Designing a minibinder against plant 7-cyano-7-deazaguanine synthase

A tryptophan on a helix was the most distinctive residue of this site on 7-cyano-7-deazaguanine synthase from land plants (Embryophyta). Nearby lay a loop bearing proline, histidine and phenylalanine, followed by a helix with several charged side chains.

Target sequence: MAGPSSVVLMSGGIESAVLLYNWRSSSALLHPLYINYGQRGAAMEERASDKICNNLGLELSRIDMSAVGNKFRELQHGAKSFVPLPHRNLVILGLAASYASQVGSSKVALGLNKDDLGSYSSASQNFMDSFRSTAASLEPPVTLIAPLSHFTKAEVIRLGKRLGVPFADTYSCMVGRPVHCGRCHQDHDPEQK

Starting binder: SRERIIRDLKAALAEYHAEVERVAAKGRKPTPEEEARLDRMLKDVMNRFLRAVFRGEIEVDDL

Here is the predicted structure of the unmutated complex.
């Protein structure tokens, strides 16, 4: 009998790493997924995600749609944007749900913490609720979950330290710098001081 | 059972938050012993919750 499984949408950040480390110990079918949609940080996010997966003996799945992002930048007539797609969450989450069905998983897990969700506008909250309902209506259904939603960033970091998450390998190490610096403590979230 | 798991997790989380508030009310940095206690309480509830969610024993919104 197959055990539980989930897609984990990887950002290269601490939250998705904590989910993988916690869940990997349960001998689960984990499907870490990284989506490149043309964002400027894509190479570093992907490298960080890949290192985290390699540490756990997992293979990172990659979807490269950067050509779409590049096309959208051309339509902006040279305008520079770190995030090239309008409505990117709709596109990214739809792709993640499609991927989940492809690999036979009914779940997509997001690395959103309590502070992230607390900063959402009413419009953003309404979108996530509507998308969750839409995903649940698919055949087969897909359940979108945010397992860290009850915990603050600081609490997630504390759990990550216990689990042995190598924060130096993550690129949301507070700053998202292009160089792996090991200086998250120098650029701490002010609450860490 | 699902109901027992939820009840136990809610109680553990409530105990953790109460301890956070108790330590914060002192108006000083937590002692190493207080930090260790808070750390153990947090890790216990988070690990149990995340694993229960993954195993399908509970859902995220149950907490």
């Amino acid at each position: 009998m197959a055990g539980p499984s989930s897609v984990v949408l990887m950002s290269g950040g601490i939250e998705s790493a904590v989910l993988l480390y916690n869940w990997r110990s349960s001998s689960a079918l984990l499907h870490p997924l990284y989506i490149n949609y043309g964002q400027r940080g894509a190479a570093m996010e992907e490298r960080a995600s890949d290192k985290i997966c390699n540490n756990l003996g997992l293979e990172l799945s990659r979807i490269d749609m950067s050509a779409v992002g590049n096309k959208f930048r051309e339509l902006q007539h040279g305008a520079k944007s770190f995030v090239p797609l309008p409505h990117r969450n709709l596109v990214i989450l739809g792709l993640a749900a499609s991927y989940a069905s492809q690999v036979g998983s009914s779940k997509v897990a997001l690395g959103l913490n309590k502070d992230d969700l607390g900063s959402y506008s009413s419009a953003s909250q309404n979108f996530m609720d509507s998308f969750r309902s839409t995903a649940a209506s698919l055949e087969p259904p897909v359940t979108l979950i945010a397992p860290l939603s009850h915990f603050t960033k600081a609490e997630v970091i504390r759990l990550g330290k216990r689990l042995g998450v190598p924060f130096a390998d993550t690129y949301s190490c507070m700053v998202g710098r292009p160089v792996h610096c090991g200086r998250c403590h120098q650029d701490h979230d002010p609450e860490q001081k | 059972s699902r109901e027992r798991i939820i009840r136990d997790l809610k109680a553990a989380l409530a105990e953790y938050h109460a301890e956070v508030e108790r330590v914060a009310a002192k108006g000083r940095k937590p002692t190493p012993e207080e930090e260790a206690r808070l750390d153990r309480m947090l890790k216990d509830v988070m690990n149990r919750f995340l694993r229960a969610v993954f195993r399908g024993e509970i859902e995220v919104d149950d907490l």

All structures and outcomes here came from computation, and none was measured experimentally. The binder met the target mainly through its second helix and the loop after it. Every replacement was made in the binder, each time on the running best.

The first trial put glutamate in place of Asp39, asparagine in place of Arg55 and glutamate in place of Val60. Asp39 and Arg55 had only grazed the target, while Val60 lay against its Ile145, Ala146 and Pro147. The modelled interface deteriorated. Glu39 reached target Arg162, Asn55 made no lasting contact, and Glu60 formed a salt bridge with target Arg132 but left Pro147. A charge on that nonpolar stretch may have been costly, though the three effects could not be separated.

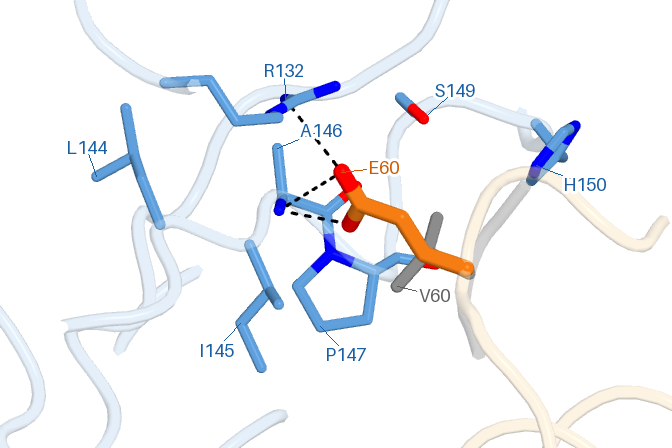
Glutamate (orange) in place of Val60 (gray), with target residues in blue, including Arg132, Ile145, Ala146 and Pro147. In every panel, a dashed line is a polar contact in that particular model; some don't hold up in repeat predictions, and the text doesn't count them.

Next came asparagine in place of Phe54, whose ring touched a broad target patch including Pro4, Trp23 and Leu30. This was predicted to be severely damaging. The binder could not be placed reliably, but a polar amide plausibly suited those nonpolar neighbors poorly.

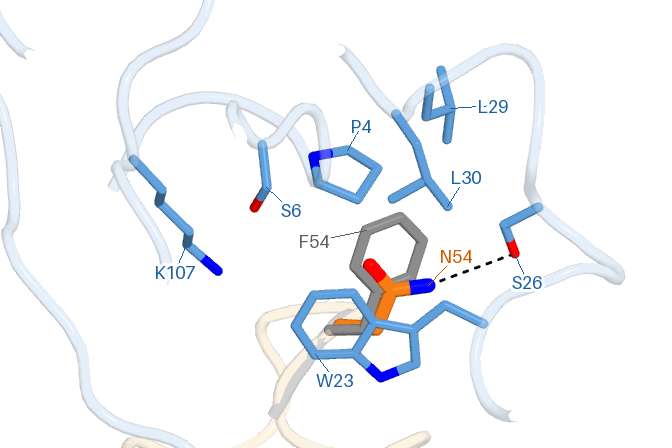
Asparagine in place of Phe54, near target Pro4, Trp23 and Leu30.

The third trial put histidine in place of Lys43, which rested on target Leu159 and Arg162. The modelled interface improved, and this became the running best. His43 kept both contacts and hydrogen-bonded to Arg162, while binder Phe54 shifted its packing. Removing a positive charge beside an arginine probably helped.

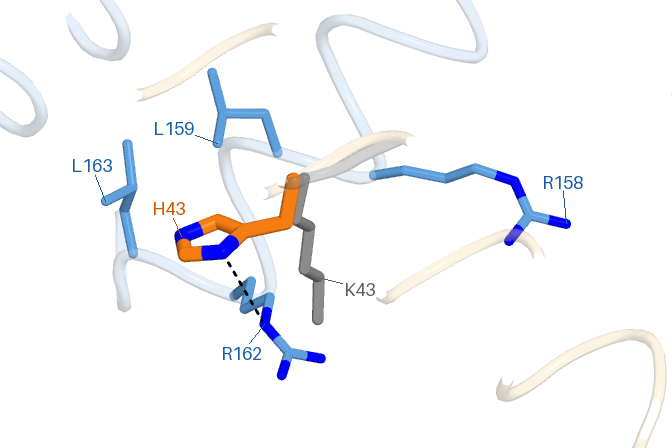
Histidine in place of Lys43, beside target Leu159 and Arg162.

With His43 carried forward, alanine went in place of Phe54, which now touched target Ser6, Leu19, Trp23, Leu30, Ala109 and Pro147. The variant was superior by the score and was kept. Ala54 packed against Trp23 alone, binder Leu50 regained a backbone hydrogen bond to that tryptophan, and His43 lost its bond to target Arg162. A small, helix-favoring side chain may have seated the helix better despite touching less.

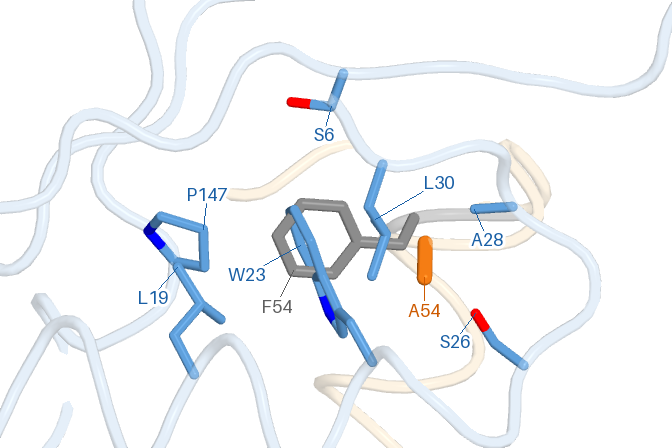
Alanine in place of Phe54, with target Leu19, Trp23, Leu30 and Pro147.

Alanine was then tried in place of Met46, which spanned target Phe151, Glu155, Val156 and Leu159. It was predicted to be tolerated, with no real gain, so methionine stayed. Ala46 still touched Phe151 and Leu159, and binder Leu42 picked up both, perhaps compensating.

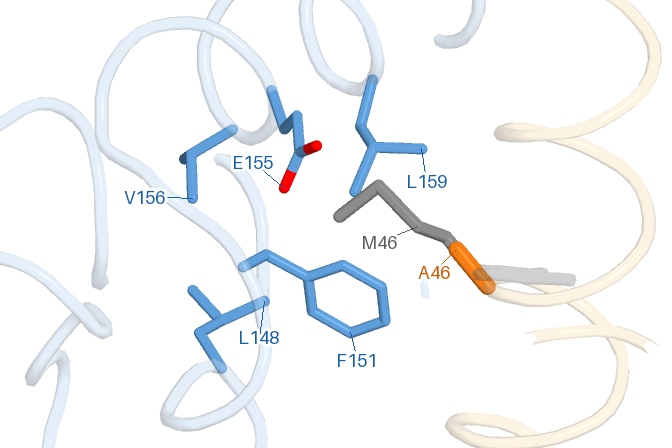
Alanine in place of Met46, facing target Phe151, Glu155 and Leu159.

The sixth trial combined phenylalanine in place of Leu13 on the first helix, arginine in place of Glu35 and glycine in place of Ala54. The first two had brushed target Phe151 and Arg158 respectively, and Ala54 sat on Trp23. The result was inferior by the score. Phe13 packed against Phe151, but Arg35 brought a like charge near Arg158, Gly54 scarcely reached Trp23, and binder Asp39 lost its salt bridge to target Arg162. Repulsion and a more flexible helix were both possible causes.

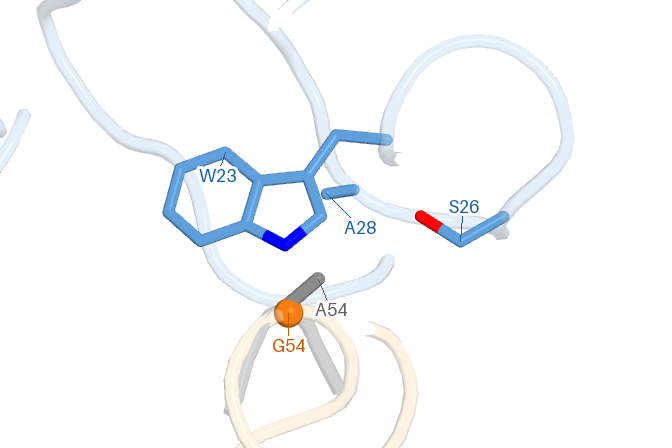
Glycine in place of Ala54, near target Trp23, Ser26 and Ala28.

Aspartate in place of Arg55 changed a residue that only skimmed target Pro4 and Ser27. The design was about level by the score, and arginine stayed. Asp55 hydrogen-bonded to the side chain and backbone of Ser27, but at the rim such bonds may merely have replaced bonds to water.

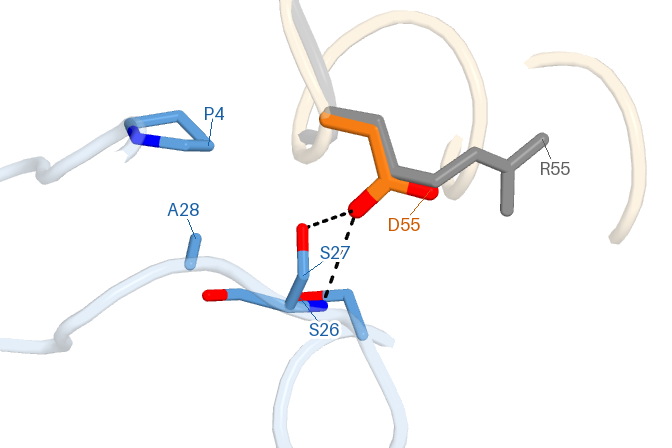
Aspartate in place of Arg55, next to target Pro4 and Ser27.

The eighth trial put valine in place of Leu13, alanine in place of Leu42 and leucine in place of Ala54. On the target, Leu13 had grazed Phe151, Leu42 had lain against Glu155 and Arg158, and Ala54 against Trp23. The modelled interface deteriorated sharply, and no dependable arrangement emerged. Lost packing at position 42 or crowding at 54 might have contributed.

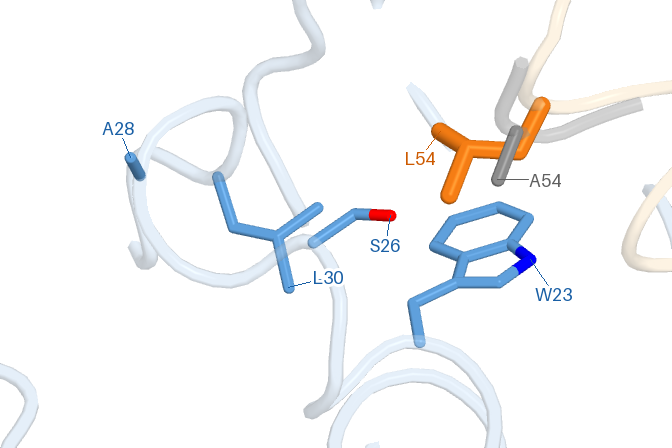
Leucine in place of Ala54, with target Trp23, Ala28 and Leu30.

Phenylalanine followed in place of Leu50, which nestled among target Asn22, Pro147 and Leu148 and bonded through its backbone to Trp23. This was far inferior by the score. No trustworthy complex was obtained, perhaps because the rigid ring fitted poorly in the space that leucine filled.

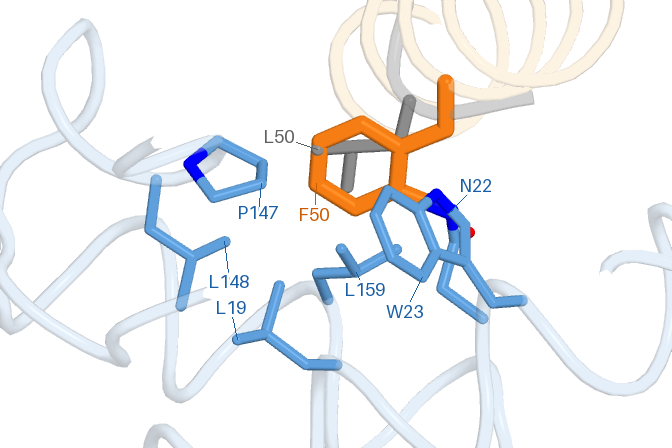
Phenylalanine in place of Leu50, among target Asn22, Trp23, Pro147 and Leu148.

The tenth trial put tryptophan in place of Asp39, which formed salt bridges with target Arg158 and Arg162. The replacement was predicted to be damaging. Trp39 leaned on Arg158, but both bridges were gone, as was the hydrogen bond from binder Tyr16 to target Glu155. Ring packing apparently could not make up for the lost charge pairing.

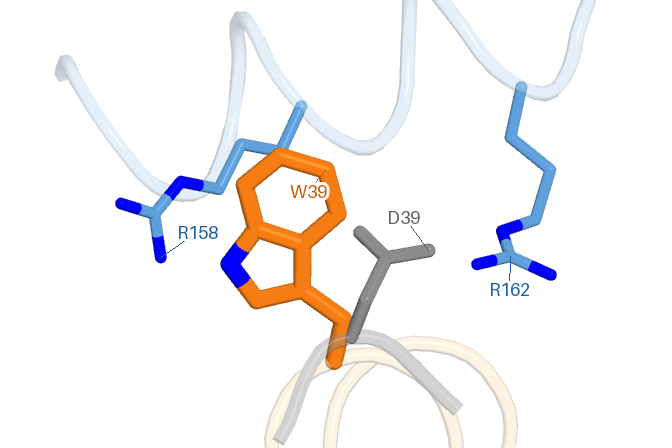
Tryptophan in place of Asp39, opposite target Arg158 and Arg162.

Then came asparagine in place of Leu42, phenylalanine in place of Leu50 and leucine in place of Arg51. Leu42 had touched target Glu155 and Arg158, Leu50 had sat between target Asn22 and the Pro147 loop, and Arg51 had hydrogen-bonded to target Ser25. The modelled interface deteriorated greatly. Asn42 bonded to the Glu155 backbone, Phe50 reached additionally to target Phe151 and Leu159, and Leu51 met target Ser26. However, the binder lost the Tyr16 hydrogen bond and the Asp39 bridge to target Arg162, suggesting that the new side chains together disturbed its seating.

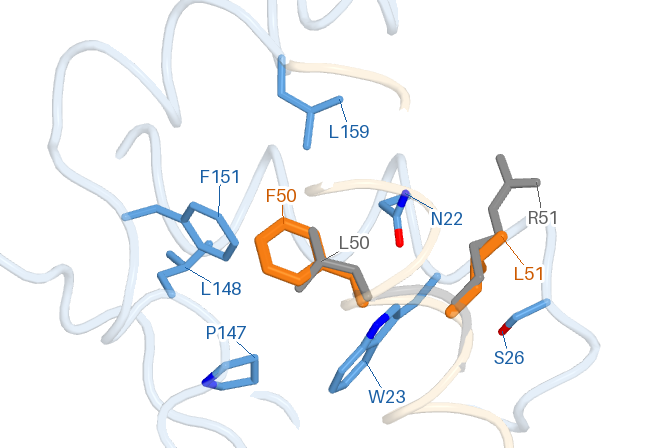
Phenylalanine in place of Leu50 and leucine in place of Arg51, with target Asn22, Ser26, Pro147 and Phe151.

The twelfth trial put lysine in place of Arg40, tyrosine in place of Leu50 and proline in place of Leu63. Arg40 had hardly reached target Arg162, Leu50 had occupied its niche by target Pro147, and the terminal Leu63 had rested on target His150. The set was predicted to be highly damaging, and the binder's position was left uncertain. Another ring at position 50 was a reasonable suspect, though it was not tested alone.

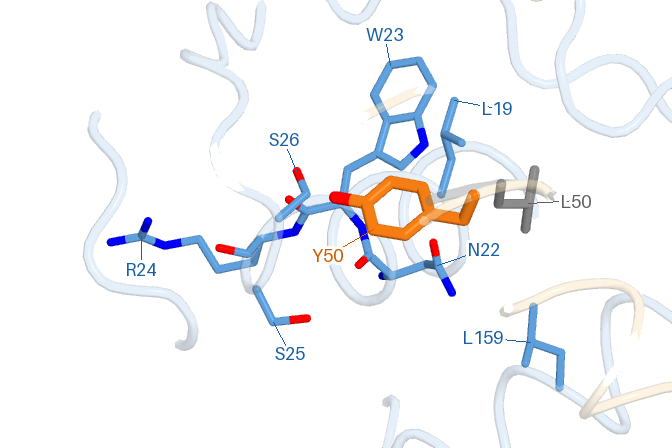
Tyrosine in place of Leu50, overlaid on the earlier design's pose, near target Leu19, Asn22 and Trp23.

Phenylalanine was next tried in place of Leu42, the residue lying along target Glu155 and Arg158. It proved far inferior by the score. Phe42 touched target Phe151 and Glu155 but left Arg158, and binder Tyr16 lost its bond to Glu155. The ring may have disrupted a fit that depended on leucine's shape.

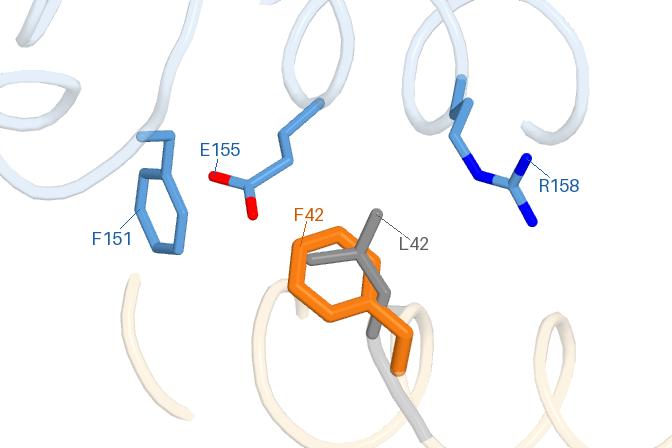
Phenylalanine in place of Leu42, beside target Phe151, Glu155 and Arg158.

The fourteenth trial put threonine in place of Leu50, again at the contact with target Asn22, Pro147 and Leu148. The modelled interface deteriorated markedly. Thr50 hydrogen-bonded to Asn22 and touched target Trp23 but no longer reached Pro147 or Leu148, and binder Val60 also slipped off Pro147. Together with the aromatic variants, this suggested a need for both leucine's size and its nonpolar character.

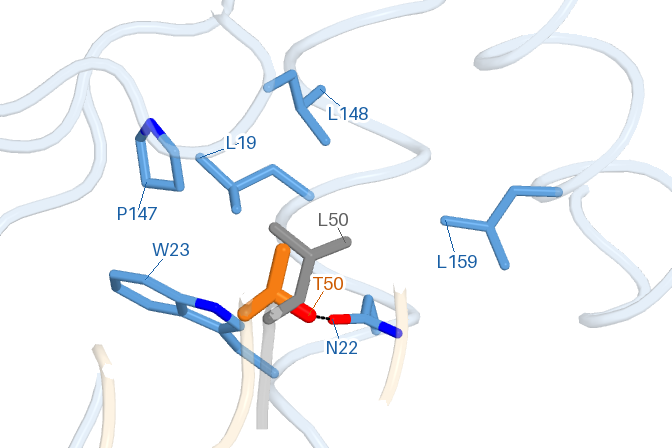
Threonine in place of Leu50, with target Asn22, Trp23, Pro147 and Leu148.

Tyrosine then went in place of Leu63, which lay against target His150. This was predicted to be very damaging. Tyr63 only brushed target Ala146, and binder Val60 lost its contact with target Pro147 and its backbone bond to His150. The Tyr16 hydrogen bond also vanished. The larger side chain probably dislodged the binder's tail.

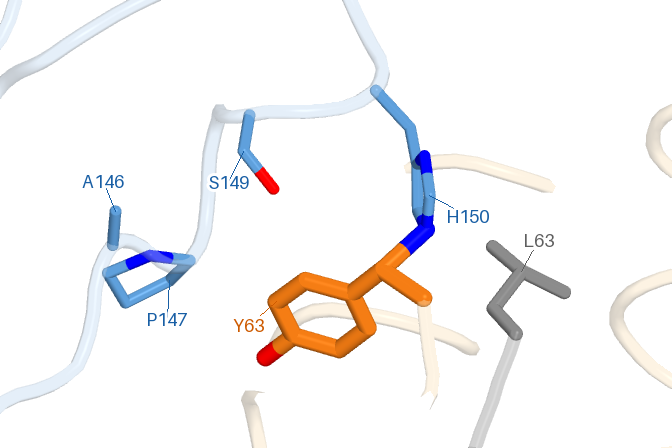
Tyrosine in place of Leu63, near target Ala146, Pro147 and His150.

The sixteenth trial put aspartate in place of Glu35, tyrosine in place of Phe49 and leucine in place of Arg55. Phe49 had packed against target His150 and Phe151, while the other two made only glancing contacts. The combination was superior by the score and was kept. Asp35 formed a salt bridge with target Arg158, Tyr49 retained the ring contacts while adding packing and a hydrogen bond to the backbone of target Pro147, and Leu55 settled against target Ser27. Any of these could have helped, and none was isolated.

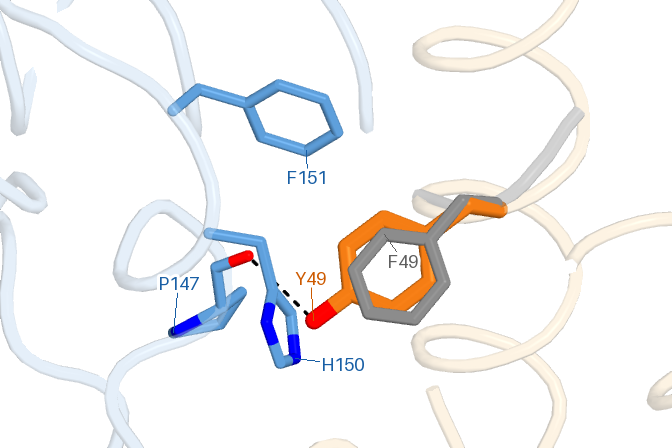
Tyrosine in place of Phe49, against target Pro147, His150 and Phe151.

That design was the overall best, far superior to the start by the score and with a confidently predicted interface. It carried Asp35, His43, Tyr49, Ala54 and Leu55.

Final binder: SRERIIRDLKAALAEYHAEVERVAAKGRKPTPEEDARLDRMLHDVMNRYLRAVALGEIEVDDL

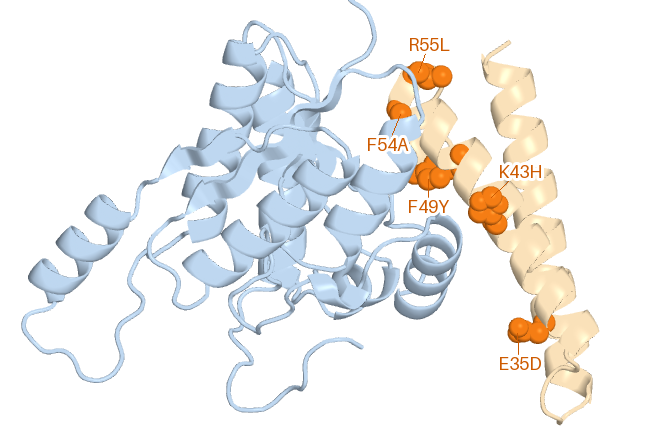
The final complex, with the target in pale blue, the binder in pale orange and side chains that differ from the start as orange spheres.

For this target, the predictions favored a binder with a closely fitted nonpolar center: Leu50 between target Asn22 and Pro147, Leu42 along target Glu155 and Arg158, and a small alanine at 54 against target Trp23. Around that center, the best model had Tyr49, Val60 and Leu63 holding the target's Ile145 to Phe151 stretch, and Tyr16 bonded to target Glu155. Opposite target Arg158 and Arg162, the predictions favored aspartate at 39, possibly also at 35, and histidine over lysine at 43. Binder positions 46 and 55 were more forgiving. The changes they disfavored were aromatic rings in place of the leucines at 42, 50 and 63, polar side chains at 50 or 54, and trading the negative charge at 39 for bulk.